# A nanobody against Ramlibacter holo-[acyl-carrier-protein] synthase

The starting design is a 116-residue nanobody (VHH) with no reliably modelled position on its target, holo-[acyl-carrier-protein] synthase from Ramlibacter. All structures here are computed, as is every verdict on whether binding strengthens, weakens or holds; nothing is measured.

Target: MWATLPAVVGLGIDLVHIPRIEESLRAFGDAFATRLFTEREQADARAVPGREAEGFALRFAVKEATIKALSLSDDGVNWREMEVVAGTGGACRLVLHGVARDKARELGVARALVCWSHEGAYAMATVAAVSDTVGSGR

Starting nanobody: EVQLVESGGGLVQAGGSLRLFCAASGFTLSSFDIAWLRQAPGKRREWVALIDTNGKPWYADSVKDRFTISRDNAKNTVSLQMNSLKPEDTAIYFCARLDKGFIDLWGQGTQVTVSS

The predicted pose of the binder on its target:
């Protein structure tokens, strides 16, 4: 029984000051957005006019939390490979591509659970990396 | 200590060319996104060009096809080749290091003056 239970093998949280994202968008525009976010993420973050910085900050927080949950090095990490996909009812999920996906597989991660929220000037996200089974190792 | 130092600025006639250099000490340039920004008198500082950790360049529309950013990992430098210079390109040019899309280190700047 217990040998088949999933386990949390990594956990990450990040808090992002939304005005700092706004400053980067103002200073670098598409150079900021396109370098860090997929086309889908950019479209979703801009879906509500006047709240674009909040949308980008939430996704930024998810990517930072992902790096912490998977113990990824910031050097050489492709942020577009940690894609945040908006769901129904304010939910989101994380889709890993390329090197980020391969590293998650090496760690035994079967899926990532994501939660995000914002209040005032801050966006926050948590990411839990979940294995298929307890004690599975490589 | 961690530093960025710009060089190569100067006076040049319109239509001319100039090459700027940004040298890093205390860290490896290829591990960061590096940008050139400029500030003309009385104007806000604006970005000009950026090179990411994979070596992909990005340019502001105002300089596209005239400026080229490149990185020399062996010398730990980033350069900005500026061709077809216009008086509107007159500014102090700054090199900046970006961490996750935020500037966290500035150079002191080098003056570029384009005369007609």
């Amino acid at each position: 029984m217990w040998a088949t239970l999933p386990a949390v093998v990594g956990l990450g949280i990040d808090l992002v000051h939304i005005p700092r994202i706004e400053e980067s968008l103002r200073a670098f525009g598409d150079a900021f957005a396109t370098r860090l976010f997929t086309e889908r993420e950019q479209a979703d973050a801009r879906a509500v006019p006047g709240r674009e910085a909040e949308g980008f900050a939430l996704r930024f927080a998810v990517k930072e939390a992902t790096i912490k949950a998977l113990s990824l090095s910031d050097d050489g990490v492709n942020w577009r490979e940690m894609e945040v996909v908006a769901g129904t009812g304010g939910a989101c999920r994380l889709v890993l591509h390329g090197v980020a996906r391969d590293k998650a597989r090496e760690l035994g991660v079967a899926r990532a659970l994501v939660c995000w929220s914002h209040e005032g000037a801050y966006a926050m996200a948590t990411v839990a990396a979940v294995s298929d089974t307890v004690g599975s190792g490589r | 200590e961690v530093q960025l130092v710009e060089s190569g600025g100067g006076l040049v006639q319109a239509g001319g060319s100039l090459r700027l250099f940004c040298a890093a000490s205390g860290f490896t340039l290829s591990s960061f996104d590096i940008a050139w920004l400029r500030q003309a008198p009385g104007k806000r500082r604006e970005w000009v060009a950026l090179i990411d950790t994979n070596g992909k360049p990005w340019y502001a529309d105002s300089v596209k096809d005239r400026f080229t950013i490149s990185r020399d990992n062996a010398k730990n430098t980033v350069s900005l080749q500026m061709n077809s210079l216009k008086p509107e390109d007159t500014a102090i040019y700054f090199c900046a290091r970006l961490d996750k899309g935020f500037i966290d280190l500035w150079g002191q700047g080098t003056q570029v003056t384009v005369s007609s």

Residues are numbered sequentially along each chain, not by an antibody scheme. Every substitution is in the binder, and each mutant is built on and compared with the incumbent, the best design so far.

## 1. p.Ala35Val + p.Leu98Phe

Ala35 in CDR1 and Leu98 in CDR3, neither with an assignable partner, both become larger hydrophobic residues. The mutant is a poorer predicted binder and is set aside. Its placement remains uncertain, so contacts cannot explain the decline.

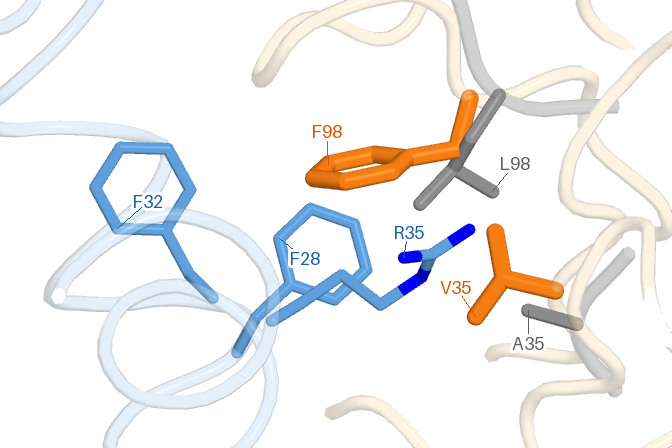
The p.Ala35Val + p.Leu98Phe site near target Phe28, Phe32 and Arg35, with old side chains gray, new ones orange and target residues blue. Here and below, any dashes link polar atoms that lie close in one sampled model; the text follows the consensus of the predictions, so the two can differ.

## 2. p.Leu98Phe + p.Phe102Tyr

Phenylalanine at 98 is now paired with an added hydroxyl on the ring of CDR3 Phe102; neither original residue has defined contacts. The pair is predicted to impair binding, and no dependable arrangement emerges. Both mutants carrying Phe98 fall behind, but neither tests it alone.

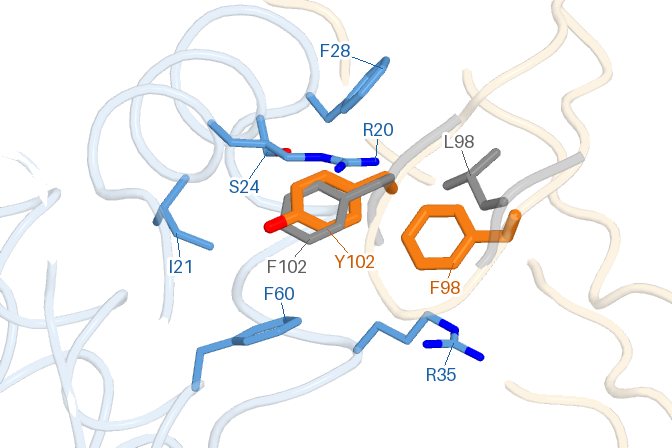
The p.Leu98Phe + p.Phe102Tyr site with target Arg20, Ile21, Phe28 and Phe60.

## 3. p.Gly101Thr + p.Phe102Tyr

In the still unplaced CDR3, flexible Gly101 becomes a branched threonine and Phe102 becomes tyrosine. Predicted binding is essentially unchanged. The complex stays ill defined, and the starting design remains the incumbent.

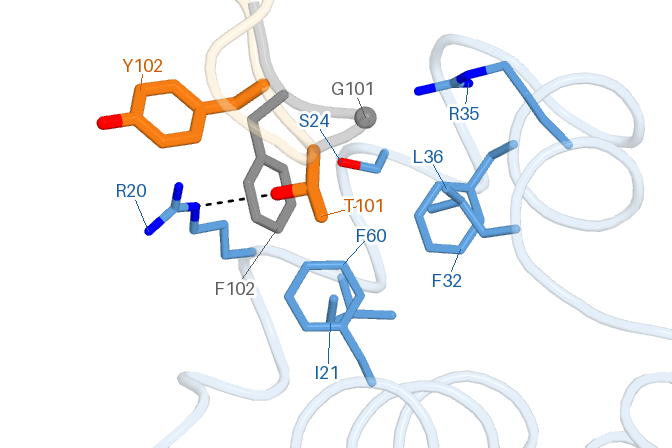
The p.Gly101Thr + p.Phe102Tyr site with target Arg20, Ile21, Phe32 and Leu36.

## 4. p.Phe102Leu

Phe102, still without known partners, exchanges its ring for a smaller aliphatic side chain. This mutant is a far better predicted binder and becomes the incumbent.

The nanobody now has a defined position, with Leu102 nestled among the target's helical residues Arg20, Ile21, Phe32 and Phe60. These offer a largely nonpolar recess, counting the hydrocarbon stem of the arginine. Leucine probably fills it more comfortably than a broad, rigid ring.

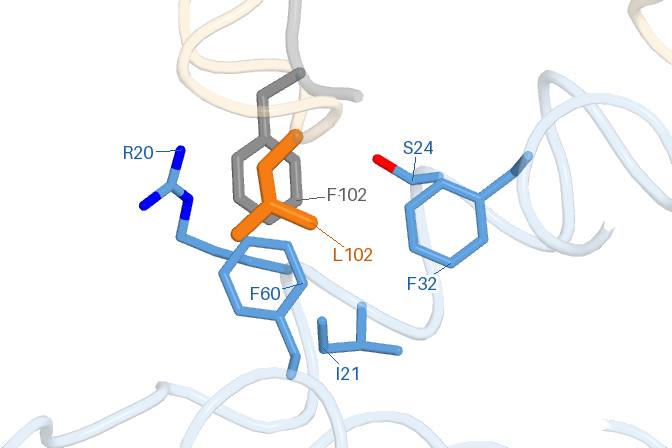
The p.Phe102Leu site with target Arg20, Ile21, Phe32 and Phe60.

## 5. p.Lys100Arg

CDR3 Lys100 lies against target Glu64 and Trp79 and forms a salt bridge with the glutamate. Arginine leaves predicted binding about level and is not adopted. It reproduces the same contacts, suggesting that either long, positive side chain serves in this setting.

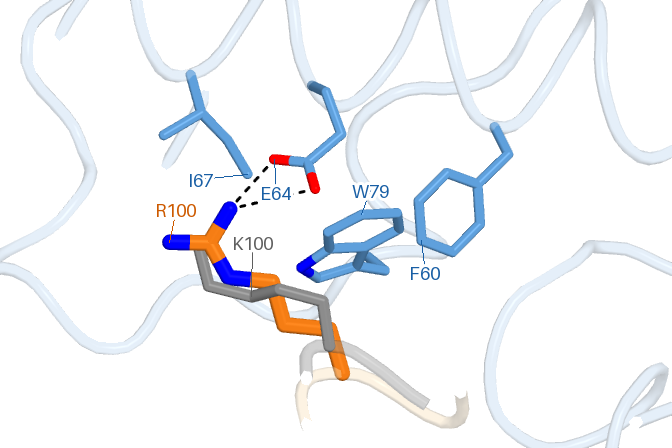
The p.Lys100Arg site with target Phe60, Glu64, Ile67 and Trp79.

## 6. p.Gly101His + p.Asp104Ser

In CDR3, Gly101 makes a backbone hydrogen bond to target Ser24, while Asp104 only grazes target Arg20. Replacing them with histidine and serine is predicted to improve binding, and both substitutions are carried forward.

His101 rests against target Leu36 and Trp79 and hydrogen-bonds to the tryptophan, which binder Lys100 no longer lies against. Ser104 stays peripheral. An imidazole offers both a flat surface and polar nitrogens, making histidine a plausible contributor, although the pair is never separated.

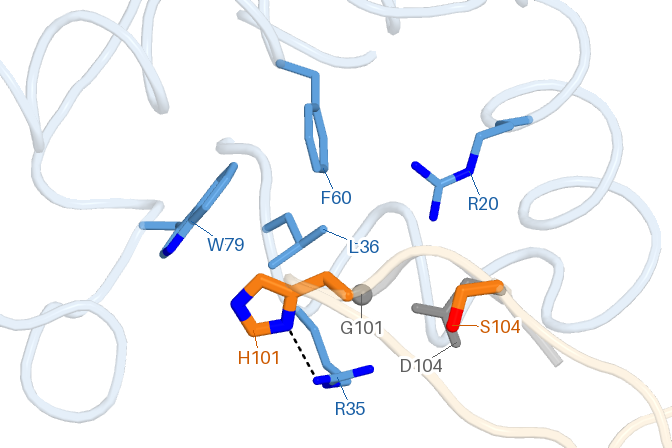
The p.Gly101His + p.Asp104Ser site with target Arg20, Arg35, Leu36 and Trp79.

## 7. p.Asp99Asn + p.Lys100Leu

Both substitutions remove a charge from CDR3. Asp99 brushes target Arg20; Lys100 now leans on target Glu64 and forms a salt bridge with Asp74, in a target loop. The result is a far poorer predicted binder.

Asn99 has no persistent partner, and Leu100 only skims target Phe60 and Glu64. A shorter, nonpolar side chain may be ill suited to these acidic surroundings, though the asparagine could share responsibility.

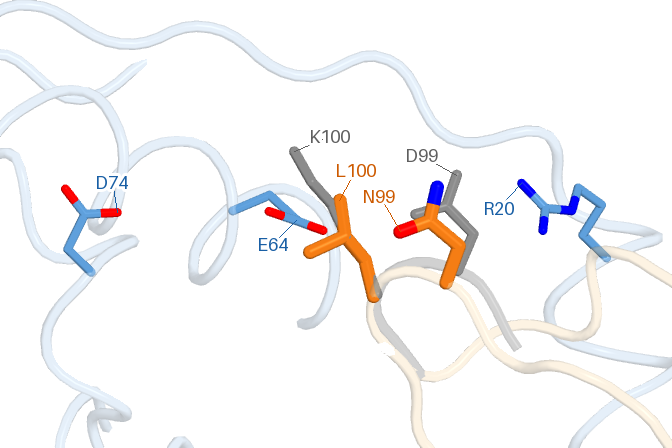
The p.Asp99Asn + p.Lys100Leu site with target Arg20, Glu64 and Asp74.

## 8. p.Leu102Ile + p.Ile103Val

Leu102 occupies its recess, and neighbouring Ile103 lies against target Glu23 and Phe28. Both make backbone hydrogen bonds to target Arg20. Moving the branch point of one and shortening the other is predicted to impair binding severely.

Ile102 keeps the same neighbours but loses its hydrogen bond. Val103 keeps its bond and the Phe28 contact but no longer reaches Glu23. Even conservative changes seem able to disturb this close fit, though their separate effects are unknown.

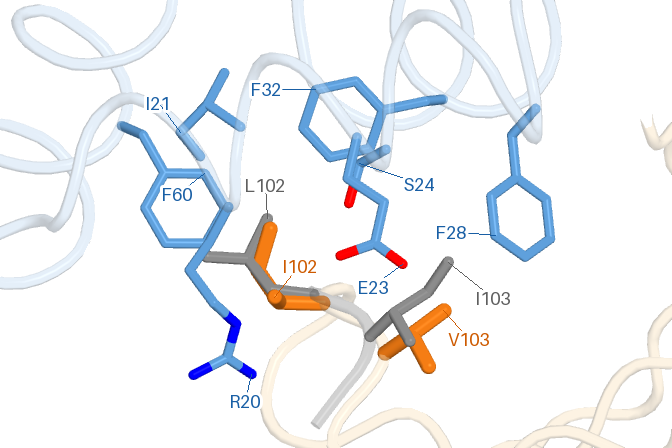
The p.Leu102Ile + p.Ile103Val site with target Arg20, Ile21, Glu23, Phe28 and Phe32.

## 9. p.Asp33Trp + p.Leu102Ile

CDR1 Asp33, at the fringe of target Arg35, becomes tryptophan, while the recessed Leu102 becomes isoleucine. Predicted binding weakens, and the incumbent stays.

Trp33 does settle against Arg35. However, Ile102 trades target Ile21 for Ser24 and again lacks the backbone bond to Arg20. Binder Lys100 loses its salt bridge to Asp74, and binder Ile103 its contact with Glu23. Branching next to the backbone may shift CDR3, although the tryptophan cannot be excluded as a cause.

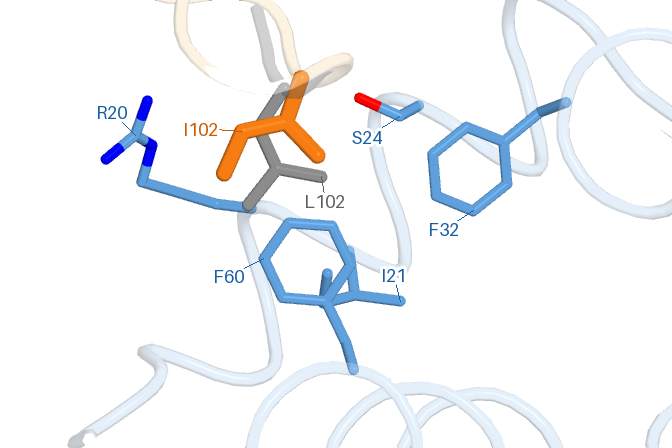
The p.Leu102Ile site with target Arg20, Ile21, Ser24, Phe32 and Phe60.

## 10. p.Ser104Phe

Ser104, only lightly in contact with target Arg20, receives a large aromatic side chain. This yields a poorer predicted binder. Phe104 is just as marginal to the interface, so the contacts offer no explanation; the ring may simply add hydrophobic bulk with little to cover.

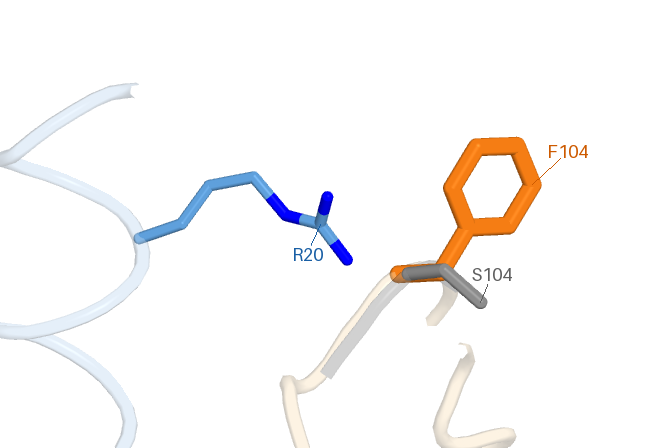
The p.Ser104Phe site with target Arg20.

## 11. p.Ile103Asp

Aspartate replaces the isoleucine that rests on target Glu23 and Phe28 and bonds through its backbone to Arg20. The substitution is predicted to impair binding greatly, and the nanobody can no longer be placed reliably. A carboxylate would be a poor partner for the phenylalanine ring and would probably repel the glutamate.

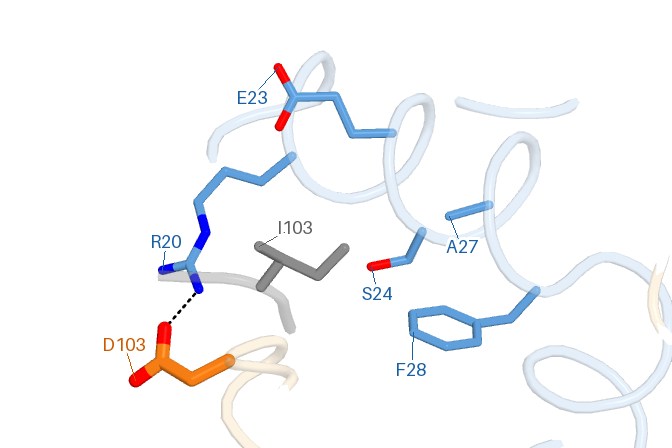
The p.Ile103Asp site with target Arg20, Glu23, Ala27 and Phe28.

## 12. p.Leu102Met

Leu102, surrounded by target Arg20, Ile21, Phe32 and Phe60, becomes the unbranched, more flexible methionine. The mutant is a much poorer predicted binder.

Met102 loses Phe32 and the backbone bond to Arg20, while the binder's Lys100–Asp74 and Ile103–Glu23 contacts with the target also lapse. Binder framework Trp47 gains contact with target Ala27 and a hydrogen bond to the Phe28 backbone, without making up the deficit. The recess appears to select for shape as well as hydrophobicity.

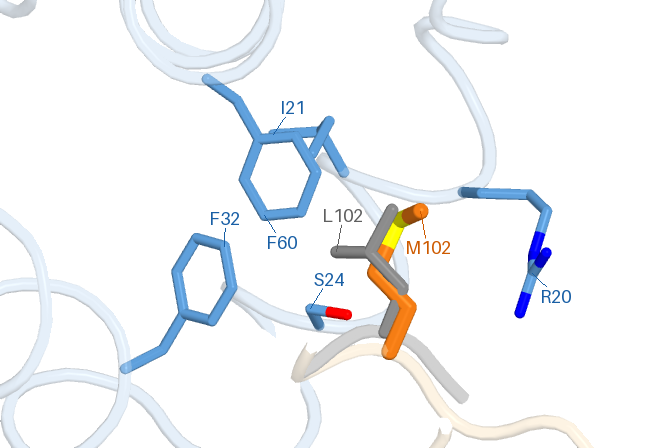
The p.Leu102Met site with target Arg20, Ile21, Phe32 and Phe60.

## 13. p.Thr53Val + p.Asp99Thr

CDR2 Thr53 just reaches target Asp75, and CDR3 Asp99 just reaches target Arg20. With valine and threonine in their places, predicted binding holds roughly steady, and the pair is not retained.

Both new residues remain peripheral, so a negative charge at 99 seems dispensable. Binder Lys100 loses its contacts with target Glu64 and Asp74 at no evident cost, a caution against treating that salt bridge as essential.

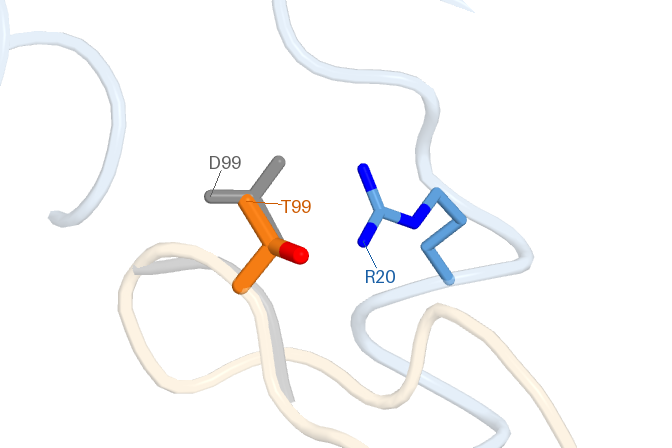
The p.Asp99Thr site with target Arg20.

## 14. p.Leu102Ala + p.Ile103Met

Leu102 in the recess is cut back to alanine, and Ile103, beside target Glu23 and Phe28, becomes methionine. Predicted binding falls sharply, and the complex loses its defined arrangement. Alanine probably leaves the recess largely empty, but methionine's share of the loss is unresolved.

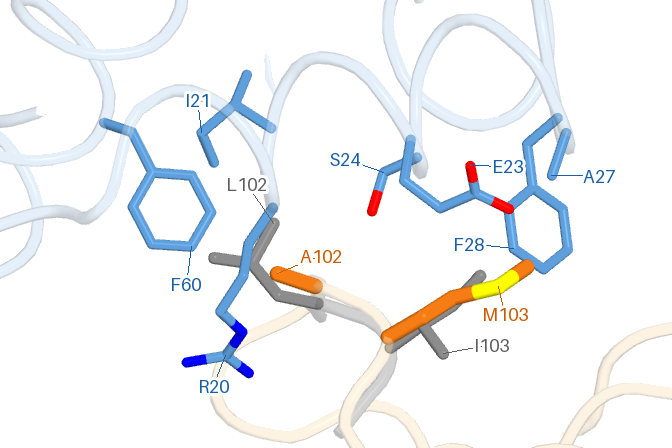
The p.Leu102Ala + p.Ile103Met site with target Arg20, Ile21, Glu23, Phe28 and Phe60.

## 15. p.Lys100Arg + p.Leu102Phe

Lys100, engaged with target Glu64 and Asp74, becomes arginine, while Leu102 in the recess reverts to phenylalanine. Together they make a far poorer predicted binder.

Arg100 forms a salt bridge with Glu64, and binder His101 gains target Phe60. Yet Phe102 misses target Phe32 and the Arg20 backbone bond, and binder Ile103 parts from target Glu23. Given mutants 4 and 5, the ring is the likelier cause.

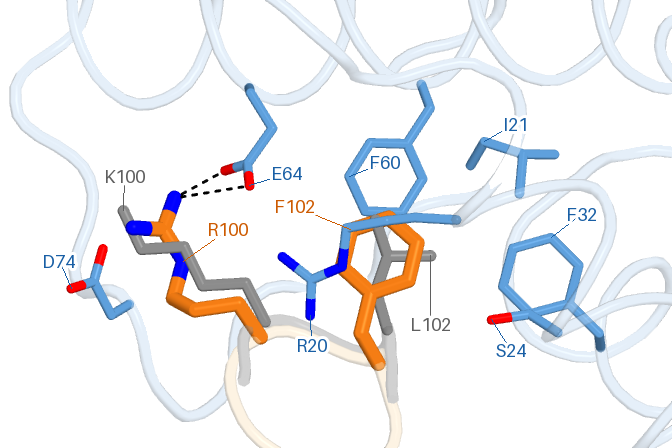
The p.Lys100Arg + p.Leu102Phe site with target Arg20, Phe32, Phe60, Glu64 and Asp74.

## 16. p.Thr53Val

Thr53, at the edge of target Asp75, swaps its hydroxyl for a methyl group. The change is neutral for predicted binding and is left behind. Val53 remains a glancing contact, suggesting that the hydroxyl contributes little. As in mutant 13, binder Lys100 disengages from target Glu64 and Asp74 without apparent penalty.

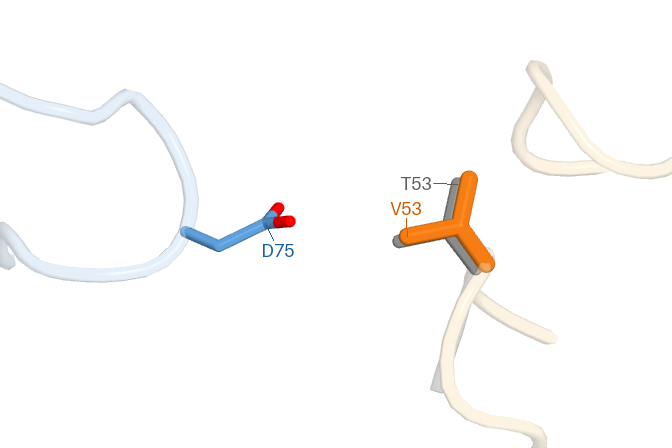
The p.Thr53Val site with target Asp75.

## 17. p.Leu50Phe + p.Lys100Arg

CDR2 Leu50, which skims target Phe28 and Arg35, becomes phenylalanine. Lys100, lying against target Glu64 and paired with Asp74, becomes arginine. The mutant is a better predicted binder and replaces the incumbent.

Arg100 forms salt bridges with both Glu64 and Asp74 and rests against the latter, while binder His101 gains target Phe60. Phe50 has no lasting target contact. The broad guanidinium group may span the acids better than lysine can, but arginine alone was neutral in an earlier background, and an indirect effect of Phe50 remains possible.

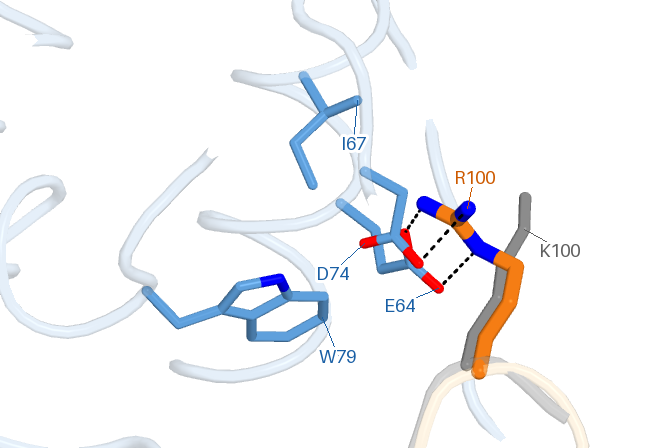
The p.Lys100Arg site with target Glu64, Ile67, Asp74 and Trp79.

## The resulting design

Mutant 17 is the best overall and a far better predicted binder than the start, although its modelled interface is only moderately certain. It carries p.Leu50Phe + p.Lys100Arg + p.Gly101His + p.Phe102Leu + p.Asp104Ser.

Final nanobody: EVQLVESGGGLVQAGGSLRLFCAASGFTLSSFDIAWLRQAPGKRREWVAFIDTNGKPWYADSVKDRFTISRDNAKNTVSLQMNSLKPEDTAIYFCARLDRHLISLWGQGTQVTVSS

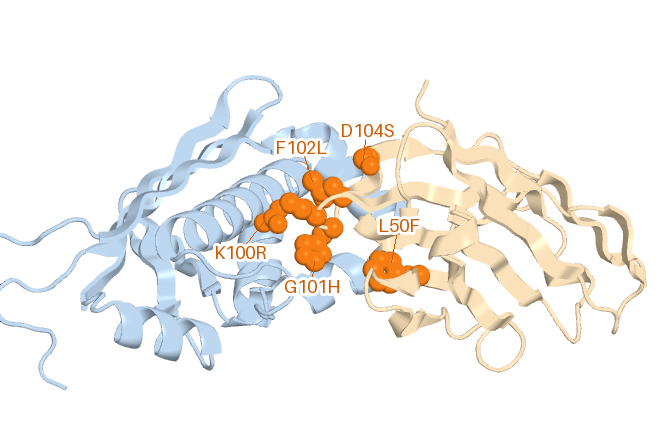
The whole final complex, with the target pale blue, the binder pale orange and side chains that differ from the start as orange spheres.

## What this target wants from a binder

The predictions favor an interface carried by CDR3 positions 100 to 103. Position 102 is best served by leucine, which fits among target Arg20, Ile21, Phe32 and Phe60. Position 103 favors isoleucine against target Glu23 and Phe28, and both binder residues make backbone hydrogen bonds to Arg20. Histidine suits 101, lying against target Leu36, Phe60 and Trp79 and hydrogen-bonding to Arg35 and Trp79. A long, positive side chain at 100 complements target Glu64 and Asp74, though the salt bridges do not always prove necessary.

Unchanged binder residues complete the modelled surface. Ala35, Trp47 and Leu98 gather around target Phe28. Leu37 and the Trp47 backbone meet target Ala27, and Trp106 hydrogen-bonds to target Glu23.

The predictions argue against methionine or an aromatic ring at 102, aspartate at 103 and phenylalanine at 104. Isoleucine or alanine at 102, valine or methionine at 103, leucine at 100 and phenylalanine at 98 also warrant caution, though each appears only alongside another substitution. Peripheral positions 53 and 99 tolerate valine and threonine, respectively, with no predicted gain.